# Mutating a nanobody against bacterial translation initiation factor IF-1

Target, translation initiation factor IF-1: MEKLTYYQEITFNGKKQKRKKEEVIKMTGKVTKMHSTKNYDVLLENDQEIKAYISGKMSLHNIKLIPGDMVDVEISPFNLTLGRIVFRHK

Starting nanobody, numbered sequentially along its chain: EVQLVESGGGLVQPGGSLTLSCAASGFIFSRNFMAWYRQAPGKKRELVAFISSKGETYYMDSVKGRFTISRDNAKNSVYLQMNSLRAEDTAVYYCAAPGRRPGTMSWGQGTLVTVSS

Computed backbone of the complex, before any changes:
């Protein structure tokens, strides 16, 4: 999978700005366990199971995941076993 | 139990090179990604490089073109070739792998790299 780059939004003098590209590892995975409406275990395409937290956008739309759902996950560079679920595949 | 043993750290002059090695055991090495992190005094541990089980590599911006991560599945080992070293590369370098439980990491003891005149 190719590395994804995104800008981090920051606030300067009360205005939002894009300052820094962050390197993000994006993978697909399957939800294996629900801990809460926001916290899940996901089995990634590389066979690693991680803990993942639902994105704020998905939480605002009341997306509830169940075991077996296929998802896109952004993997944290600070702990490669933690991720953020950003998309649910149909 | 997962065990990770780093070696190869030391004192080097700016512009110099070092190769770090990490021998791994206690898990199926070929099916897991591996990483190098570093921690400079007074700073948070940060990701330096990552290599997937399929050999895909990722680098933090400040080390791209200078550092190379590689793996040898036959030896259960991951390497970090560090070239064109700078004073800001001074840190304790940690080999890292996924832990057995979801959301956990396994860490080596660290190996010190000092870049100084």
């Amino acid at each position: 999978m190719e590395k994804l780059t995104y800008y981090q939004e920051i606030t300067f003098n009360g205005k939002k700005q894009k300052r820094k590209k962050e390197e993000v590892i994006k993978m697909t995975g399957k939800v294996t366990k629900m801990h809460s409406t926001k916290n899940y275990d996901v089995l990634l395409e590389n066979d690693q199971e991680i803990k993942a937290y639902i994105s704020g956008k998905m939480s605002l739309h009341n997306i509830k995941l169940i075991p077996g759902d296929m998802v896109d996950v952004e993997i944290s560079p600070f702990n490669l076993t933690l991720g953020r679920i950003v998309f649910r595949h149909k | 139990e997962v065990q990770l043993v780093e070696s190869g750290g030391g004192l080097v002059q700016p512009g110099g090179s070092l190769t770090l090695s990490c021998a791994a055991s206690g898990f199926i090495f070929s099916r897991n990604f591996m990483a190098w992190y570093r921690q400079a005094p007074g700073k948070k541990r940060e990701l330096v490089a990552f290599i997937s089980s399929k050999g895909e590599t990722y680098y933090m911006d400040s080390v791209k073109g200078r550092f190379t991560i590689s793996r040898d599945n036959a030896k259960n080992s991951v390497y970090l070739q560090m070239n064109s070293l700078r004073a800001e590369d001074t840190a304790v370098y940690y080999c890292a792998a996924p832990g057995r439980r979801p959301g956990t990491m396994s860490w080596g003891q660290g190996t010190l790299v000092t870049v100084s005149s």

Every structure and every effect on binding described here is computed, not measured in an experiment.

## Candidate 1: N32Y and G103I

Q: What happens to predicted affinity when N32Y and G103I are introduced into the binder?

A: It holds about steady, so the starting design remains the baseline. In CDR1, N32 only grazes target Q48, whereas tyrosine rests against it. In CDR3, G103 makes a backbone hydrogen bond to target T81. Isoleucine bonds through its backbone to target K51 instead and touches target E49, I50, K51 and T81.

The binder shifts, its R100 gaining a hydrogen bond to the backbone of target D47 and its T104 losing a backbone bond to target T81. Gains and losses may cancel, though neither mutation's share can be separated.

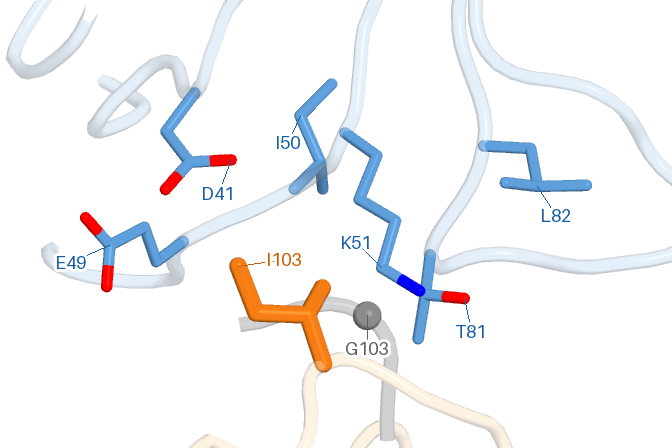
G103I is shown near target E49, I50, K51 and T81, with the old residue in gray, the new side chain in orange and target residues in blue. Dashes in these pictures mark polar contacts in a single prediction; the description keeps to bonds found in a majority of the models.

## Candidate 2: F33W and G103L

Q: Are F33W and G103L together favourable or unfavourable for predicted binding?

A: Strongly unfavourable, and both are dropped. In the baseline, binder F33 in CDR1 lies against target Q48 and L80, and binder G103 bonds to target T81. The candidate cannot be placed reliably, so its contacts are unknown. Both mutations add bulk, making crowding at either site plausible.

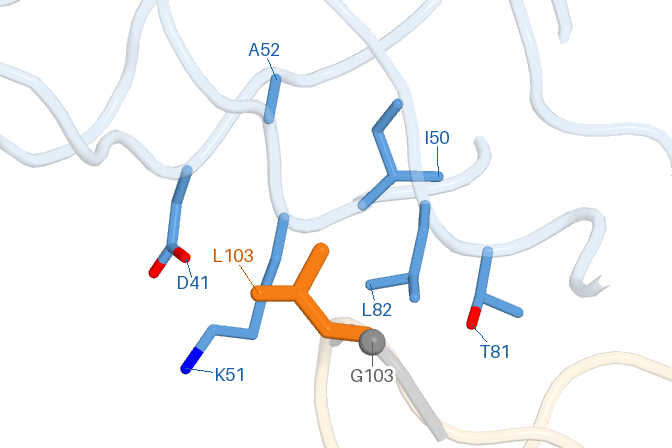
G103L is shown near target I50, K51, T81 and L82, with the candidate laid onto the baseline pose.

## Candidate 3: F33N and P98D

Q: Where does the candidate with F33N and P98D land relative to the baseline?

A: Far below it in predicted binding, so the baseline stands. Binder F33 and the CDR3 residue P98 both touch target Q48, and F33 also reaches target L80. No dependable arrangement emerges for the candidate. Replacing nonpolar rings with an amide and an acid may remove useful packing, but either mutation could be responsible.

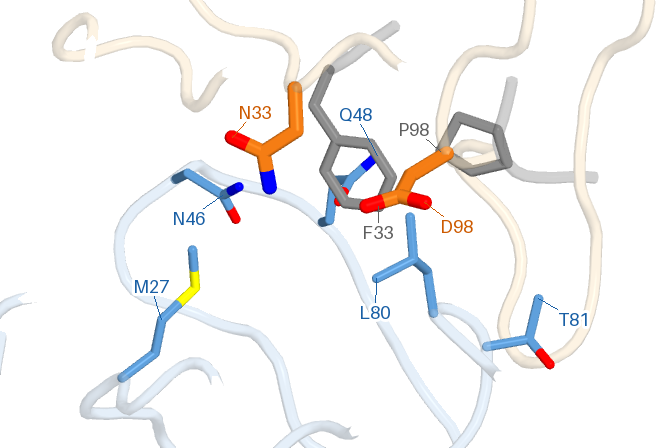
F33N and P98D are shown with target N46, Q48, L80 and T81.

## Candidate 4: K54R

Q: Is the K54R candidate predicted to retain less affinity than the baseline?

A: No, it retains about the same, and K54 stays. This CDR2 lysine has no consistent target contact in the baseline. Arginine forms a salt bridge with target D47 and a hydrogen bond to the backbone of target E45. A positive charge suits this acidic patch, but the cost of shedding water and ordering a flexible side chain may offset the gain.

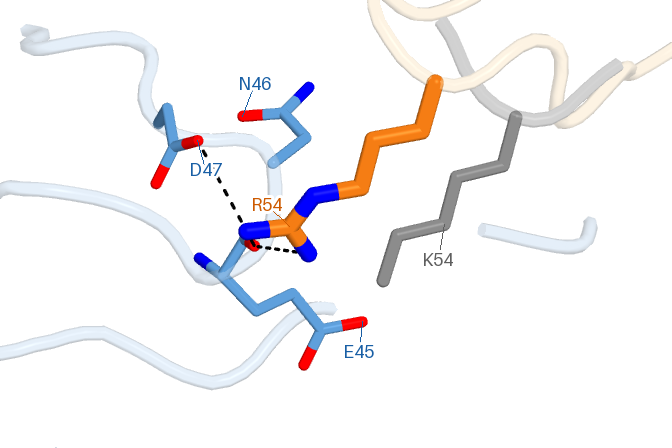
K54R is shown with target E45, N46 and D47.

## Candidate 5: S52D

Q: Is S52D expected to make this nanobody a better binder?

A: Yes, and the candidate becomes the baseline. Serine at this CDR2 position has no lasting target contact, while aspartate sits against target N46. Elsewhere, binder M60 gains contact with target E23, binder Y58 loses target I25, and binder M105 loses target L80. The slightly longer polar side chain may suit the neighbouring asparagine, although the benefit could also come from the wider readjustment.

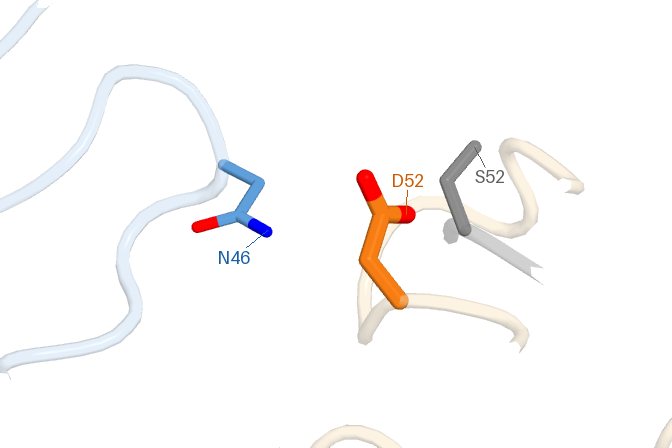
S52D is shown beside target N46.

## Candidate 6: Y58M and T104S

Q: How do Y58M and T104S affect the binder's recognition of the target?

A: Predicted recognition suffers badly, so the baseline keeps only S52D. There, binder Y58 in CDR2 leans on target M1 and M27, and binder T104 in CDR3 makes a backbone hydrogen bond to target T81. The candidate has no trustworthy pose. Methionines often pack well against aromatic rings, so losing tyrosine may matter, but its effect is not separated from that of T104S.

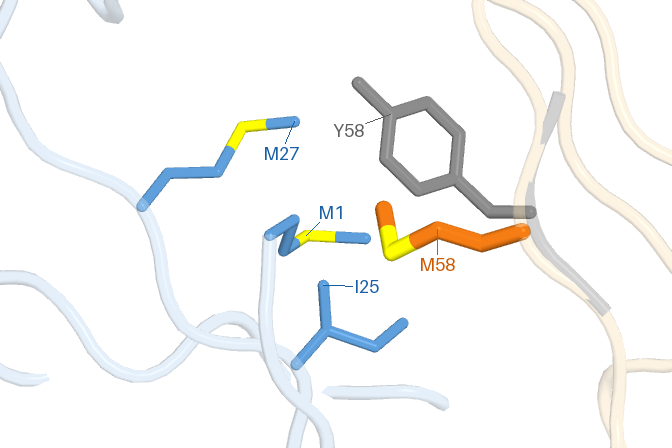
Y58M is shown near target M1, I25 and M27, with the candidate laid onto the baseline pose.

## Candidate 7: G103T

Q: What happens to predicted affinity when G103T is introduced?

A: It falls, and glycine stays. In this baseline, binder G103 makes backbone hydrogen bonds to target N79 and T81. Threonine preserves them and adds contact with target K51, but the binder moves and its T104 loses the backbone bond to target T81.

Candidate 1 also shifts and loses that bond. A side chain here seems to disturb the loop's fit, a cost that N32Y or the other new contacts may offset in that earlier candidate.

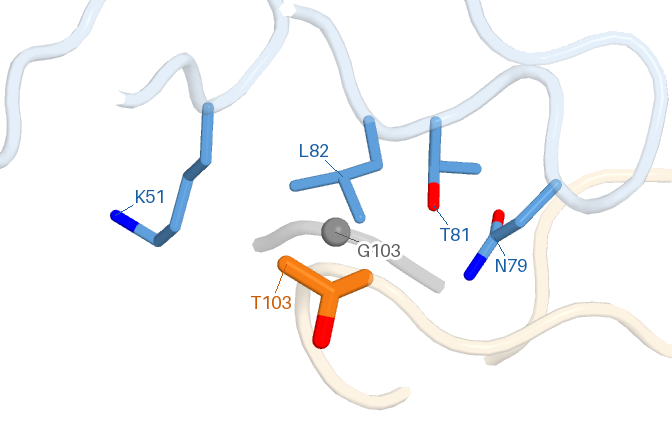
G103T is shown with target K51, N79, T81 and L82.

## Candidate 8: T57S

Q: Is T57S favourable or unfavourable for predicted binding?

A: Neither; it looks neutral, and the baseline is unchanged. Neither threonine nor serine at this CDR2 position keeps in contact with the target. The mutation removes a methyl group that the interface apparently does not use.

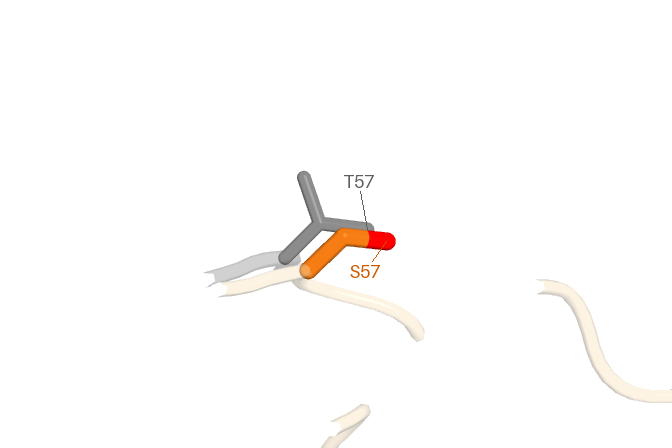
T57S is shown with no target residue close enough to be drawn.

## Candidate 9: G103N

Q: Where does the G103N candidate land relative to the baseline?

A: Far below it in predicted binding, and it is discarded. Binder G103 bonds through its backbone to target N79 and T81, whereas asparagine yields no reliable complex. Because the mutation comes alone, the loss belongs to this position. Glycine's small size or backbone freedom probably helps CDR3 lie close to the target loop.

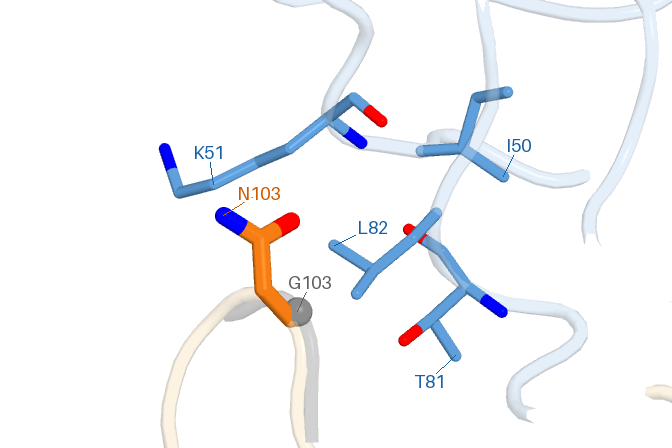
G103N is shown near target I50, K51, T81 and L82, with the candidate laid onto the baseline pose.

## Candidate 10: P98E and G103R

Q: Is the candidate with P98E and G103R predicted to retain less affinity than the baseline?

A: Yes, much less, and neither mutation is kept. Binder position 98 touches target T81 as either proline or glutamate. Binder R103 forms salt bridges with target D41 and E49, hydrogen bonds to the E49 backbone, and rests against target E49, I50 and T81.

However, the pose changes, and the backbone bonds from binder positions 103 and 104 disappear, as does the contact of binder P102 with target K51. The new charge pairs seem a poor trade for that fit, although P98E may also contribute.

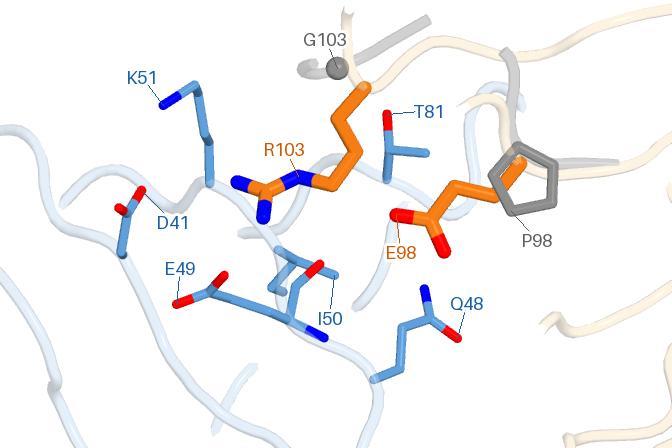
G103R and P98E are shown near target D41, E49, I50 and T81, with the old binder laid onto the new pose.

## Candidate 11: T104L

Q: Is T104L expected to make this nanobody a better binder?

A: No, it is about the same, and T104 stays. Leucine makes the same backbone hydrogen bond to target T81 as threonine. A contact made by the main chain probably explains why such a different side chain is tolerated.

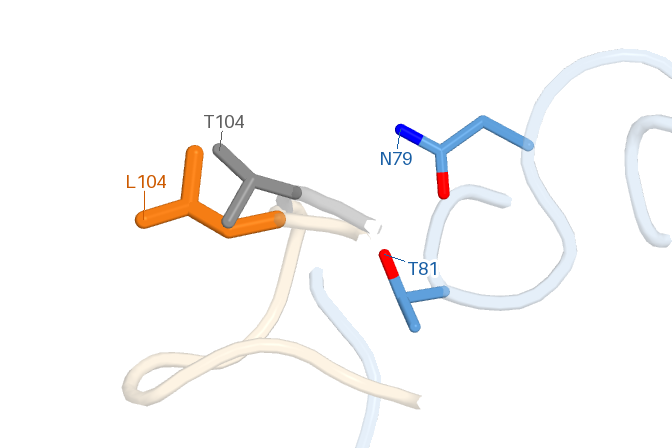
T104L is shown with target N79 and T81.

## Candidate 12: G103L and M105V

Q: What do G103L and M105V do to recognition of the target?

A: Predicted recognition suffers severely, and the baseline stands. Binder G103 bonds to target N79 and T81, while binder M105, also in CDR3, lies against N79. The candidate's placement is too uncertain to reveal contacts. Losing glycine is a reasonable suspect given candidates 7 and 9, but the shorter, branched valine may hurt as well.

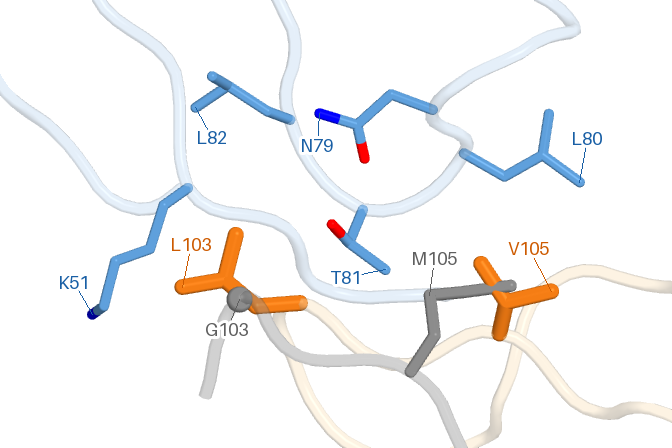
G103L and M105V are shown with target K51, N79, L80 and T81.

## Candidate 13: F50G

Q: What happens to predicted affinity when F50G is introduced?

A: It falls, so the mutation is dropped. Binder F50 in CDR2 covers a hydrophobic patch formed by target I25, M27 and L80. Glycine has no side chain and makes no persistent contact. Binder Y58 regains target I25, which apparently does not make up for the lost nonpolar packing.

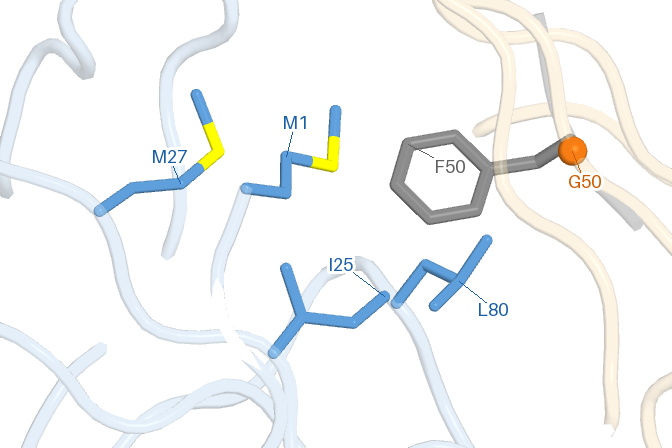
F50G is shown with target M1, I25, M27 and L80.

## Candidate 14: F33N

Q: Is F33N alone favourable or unfavourable for predicted binding?

A: Strongly unfavourable, and F33 stays. In the baseline, its backbone hydrogen bonds to target Q48, and the residue nestles against target Q48, L80 and T81. With asparagine, no convincing pose emerges. A small polar amide probably cannot replace the ring's broad nonpolar surface. F33N could therefore account for the loss in candidate 3, though that does not clear P98D.

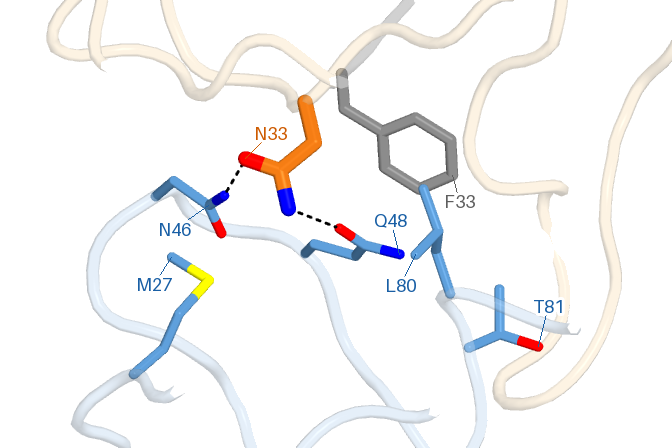
F33N is shown with target M27, N46, Q48, L80 and T81.

## Candidate 15: P102S and G103D

Q: Where does the candidate with P102S and G103D land relative to the baseline?

A: Far below it in predicted binding, and neither mutation is carried forward. Binder P102 touches target K51, next to the backbone bonds from binder G103 to target N79 and T81. The candidate cannot be positioned with confidence. Replacing both a rigid proline and a flexible glycine may reshape CDR3, but their separate effects are unknown.

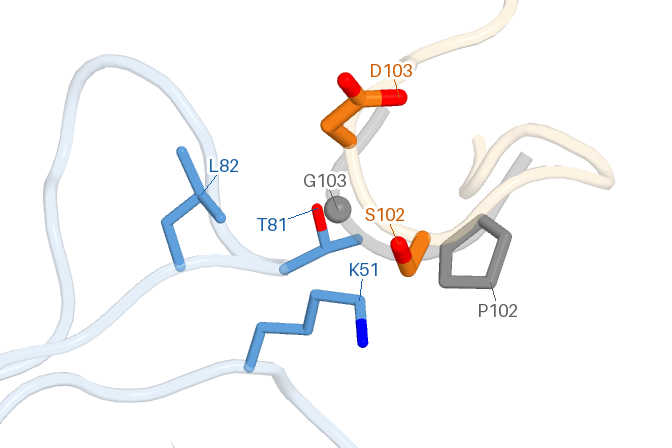
G103D and P102S are shown near target K51, T81 and L82, with the candidate laid onto the baseline pose.

## Candidate 16: F50M and Y59L

Q: Is the candidate with F50M and Y59L predicted to retain less affinity than the baseline?

A: No, it holds much more, and both CDR2 mutations join the baseline. Binder M50 keeps phenylalanine's contact with target L80 but gives up target I25 and M27. Binder L59 makes the same backbone hydrogen bond to target K3 as tyrosine. Binder Y37 and M105 now also touch target L80, and binder Y58 reaches target I25.

Flexible, nonpolar methionine may let its neighbours close around target L80 while supplying packing that glycine cannot. Neither mutation is tested alone, however, so the credit belongs to the pair.

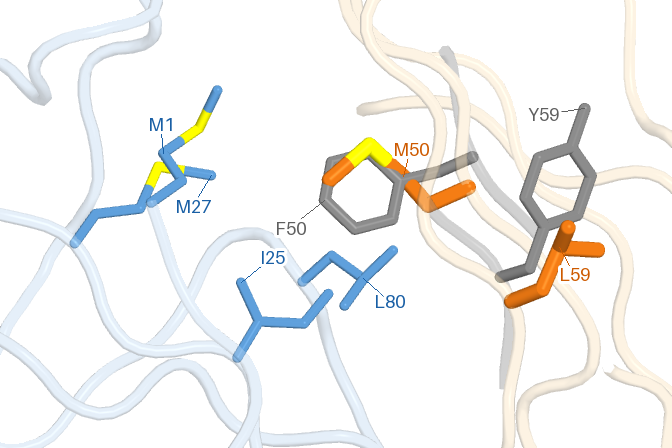
F50M and Y59L are shown with target M1, I25, M27 and L80.

## The design with F50M, S52D and Y59L

The best design overall, predicted to bind far better than the start and modelled with moderate confidence at the interface, is: EVQLVESGGGLVQPGGSLTLSCAASGFIFSRNFMAWYRQAPGKKRELVAMIDSKGETYLMDSVKGRFTISRDNAKNSVYLQMNSLRAEDTAVYYCAAPGRRPGTMSWGQGTLVTVSS

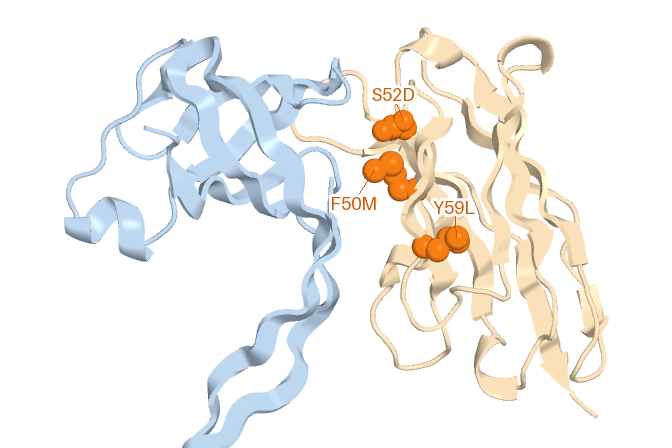
The whole final complex is shown with the target in pale blue, the binder in pale orange, and the side chains from F50M, S52D and Y59L as orange spheres.

## What this target wants from a binder

The predictions favour nonpolar and aromatic side chains around target L80, supplied by binder F33, Y37, L47, M50 and M105, with binder Y58 covering target M1, I25 and M27. Methionine at binder position 50 is favoured together with leucine at 59. The roles of framework residues Y37 and L47 rest on modelled contacts alone.

Beside target N46, the predictions prefer aspartate to serine at binder position 52. Either lysine or arginine serves at binder position 54, and in the final design lysine itself reaches target E45 and D47. In CDR3, they favour glycine at 103 and intact backbone bonds to target N79 and T81, while position 104 accepts threonine or leucine.

The predictions argue against asparagine at binder position 33, removing the side chain at 50, and adding one at 103, where even new salt bridges accompany a large loss in computed binding.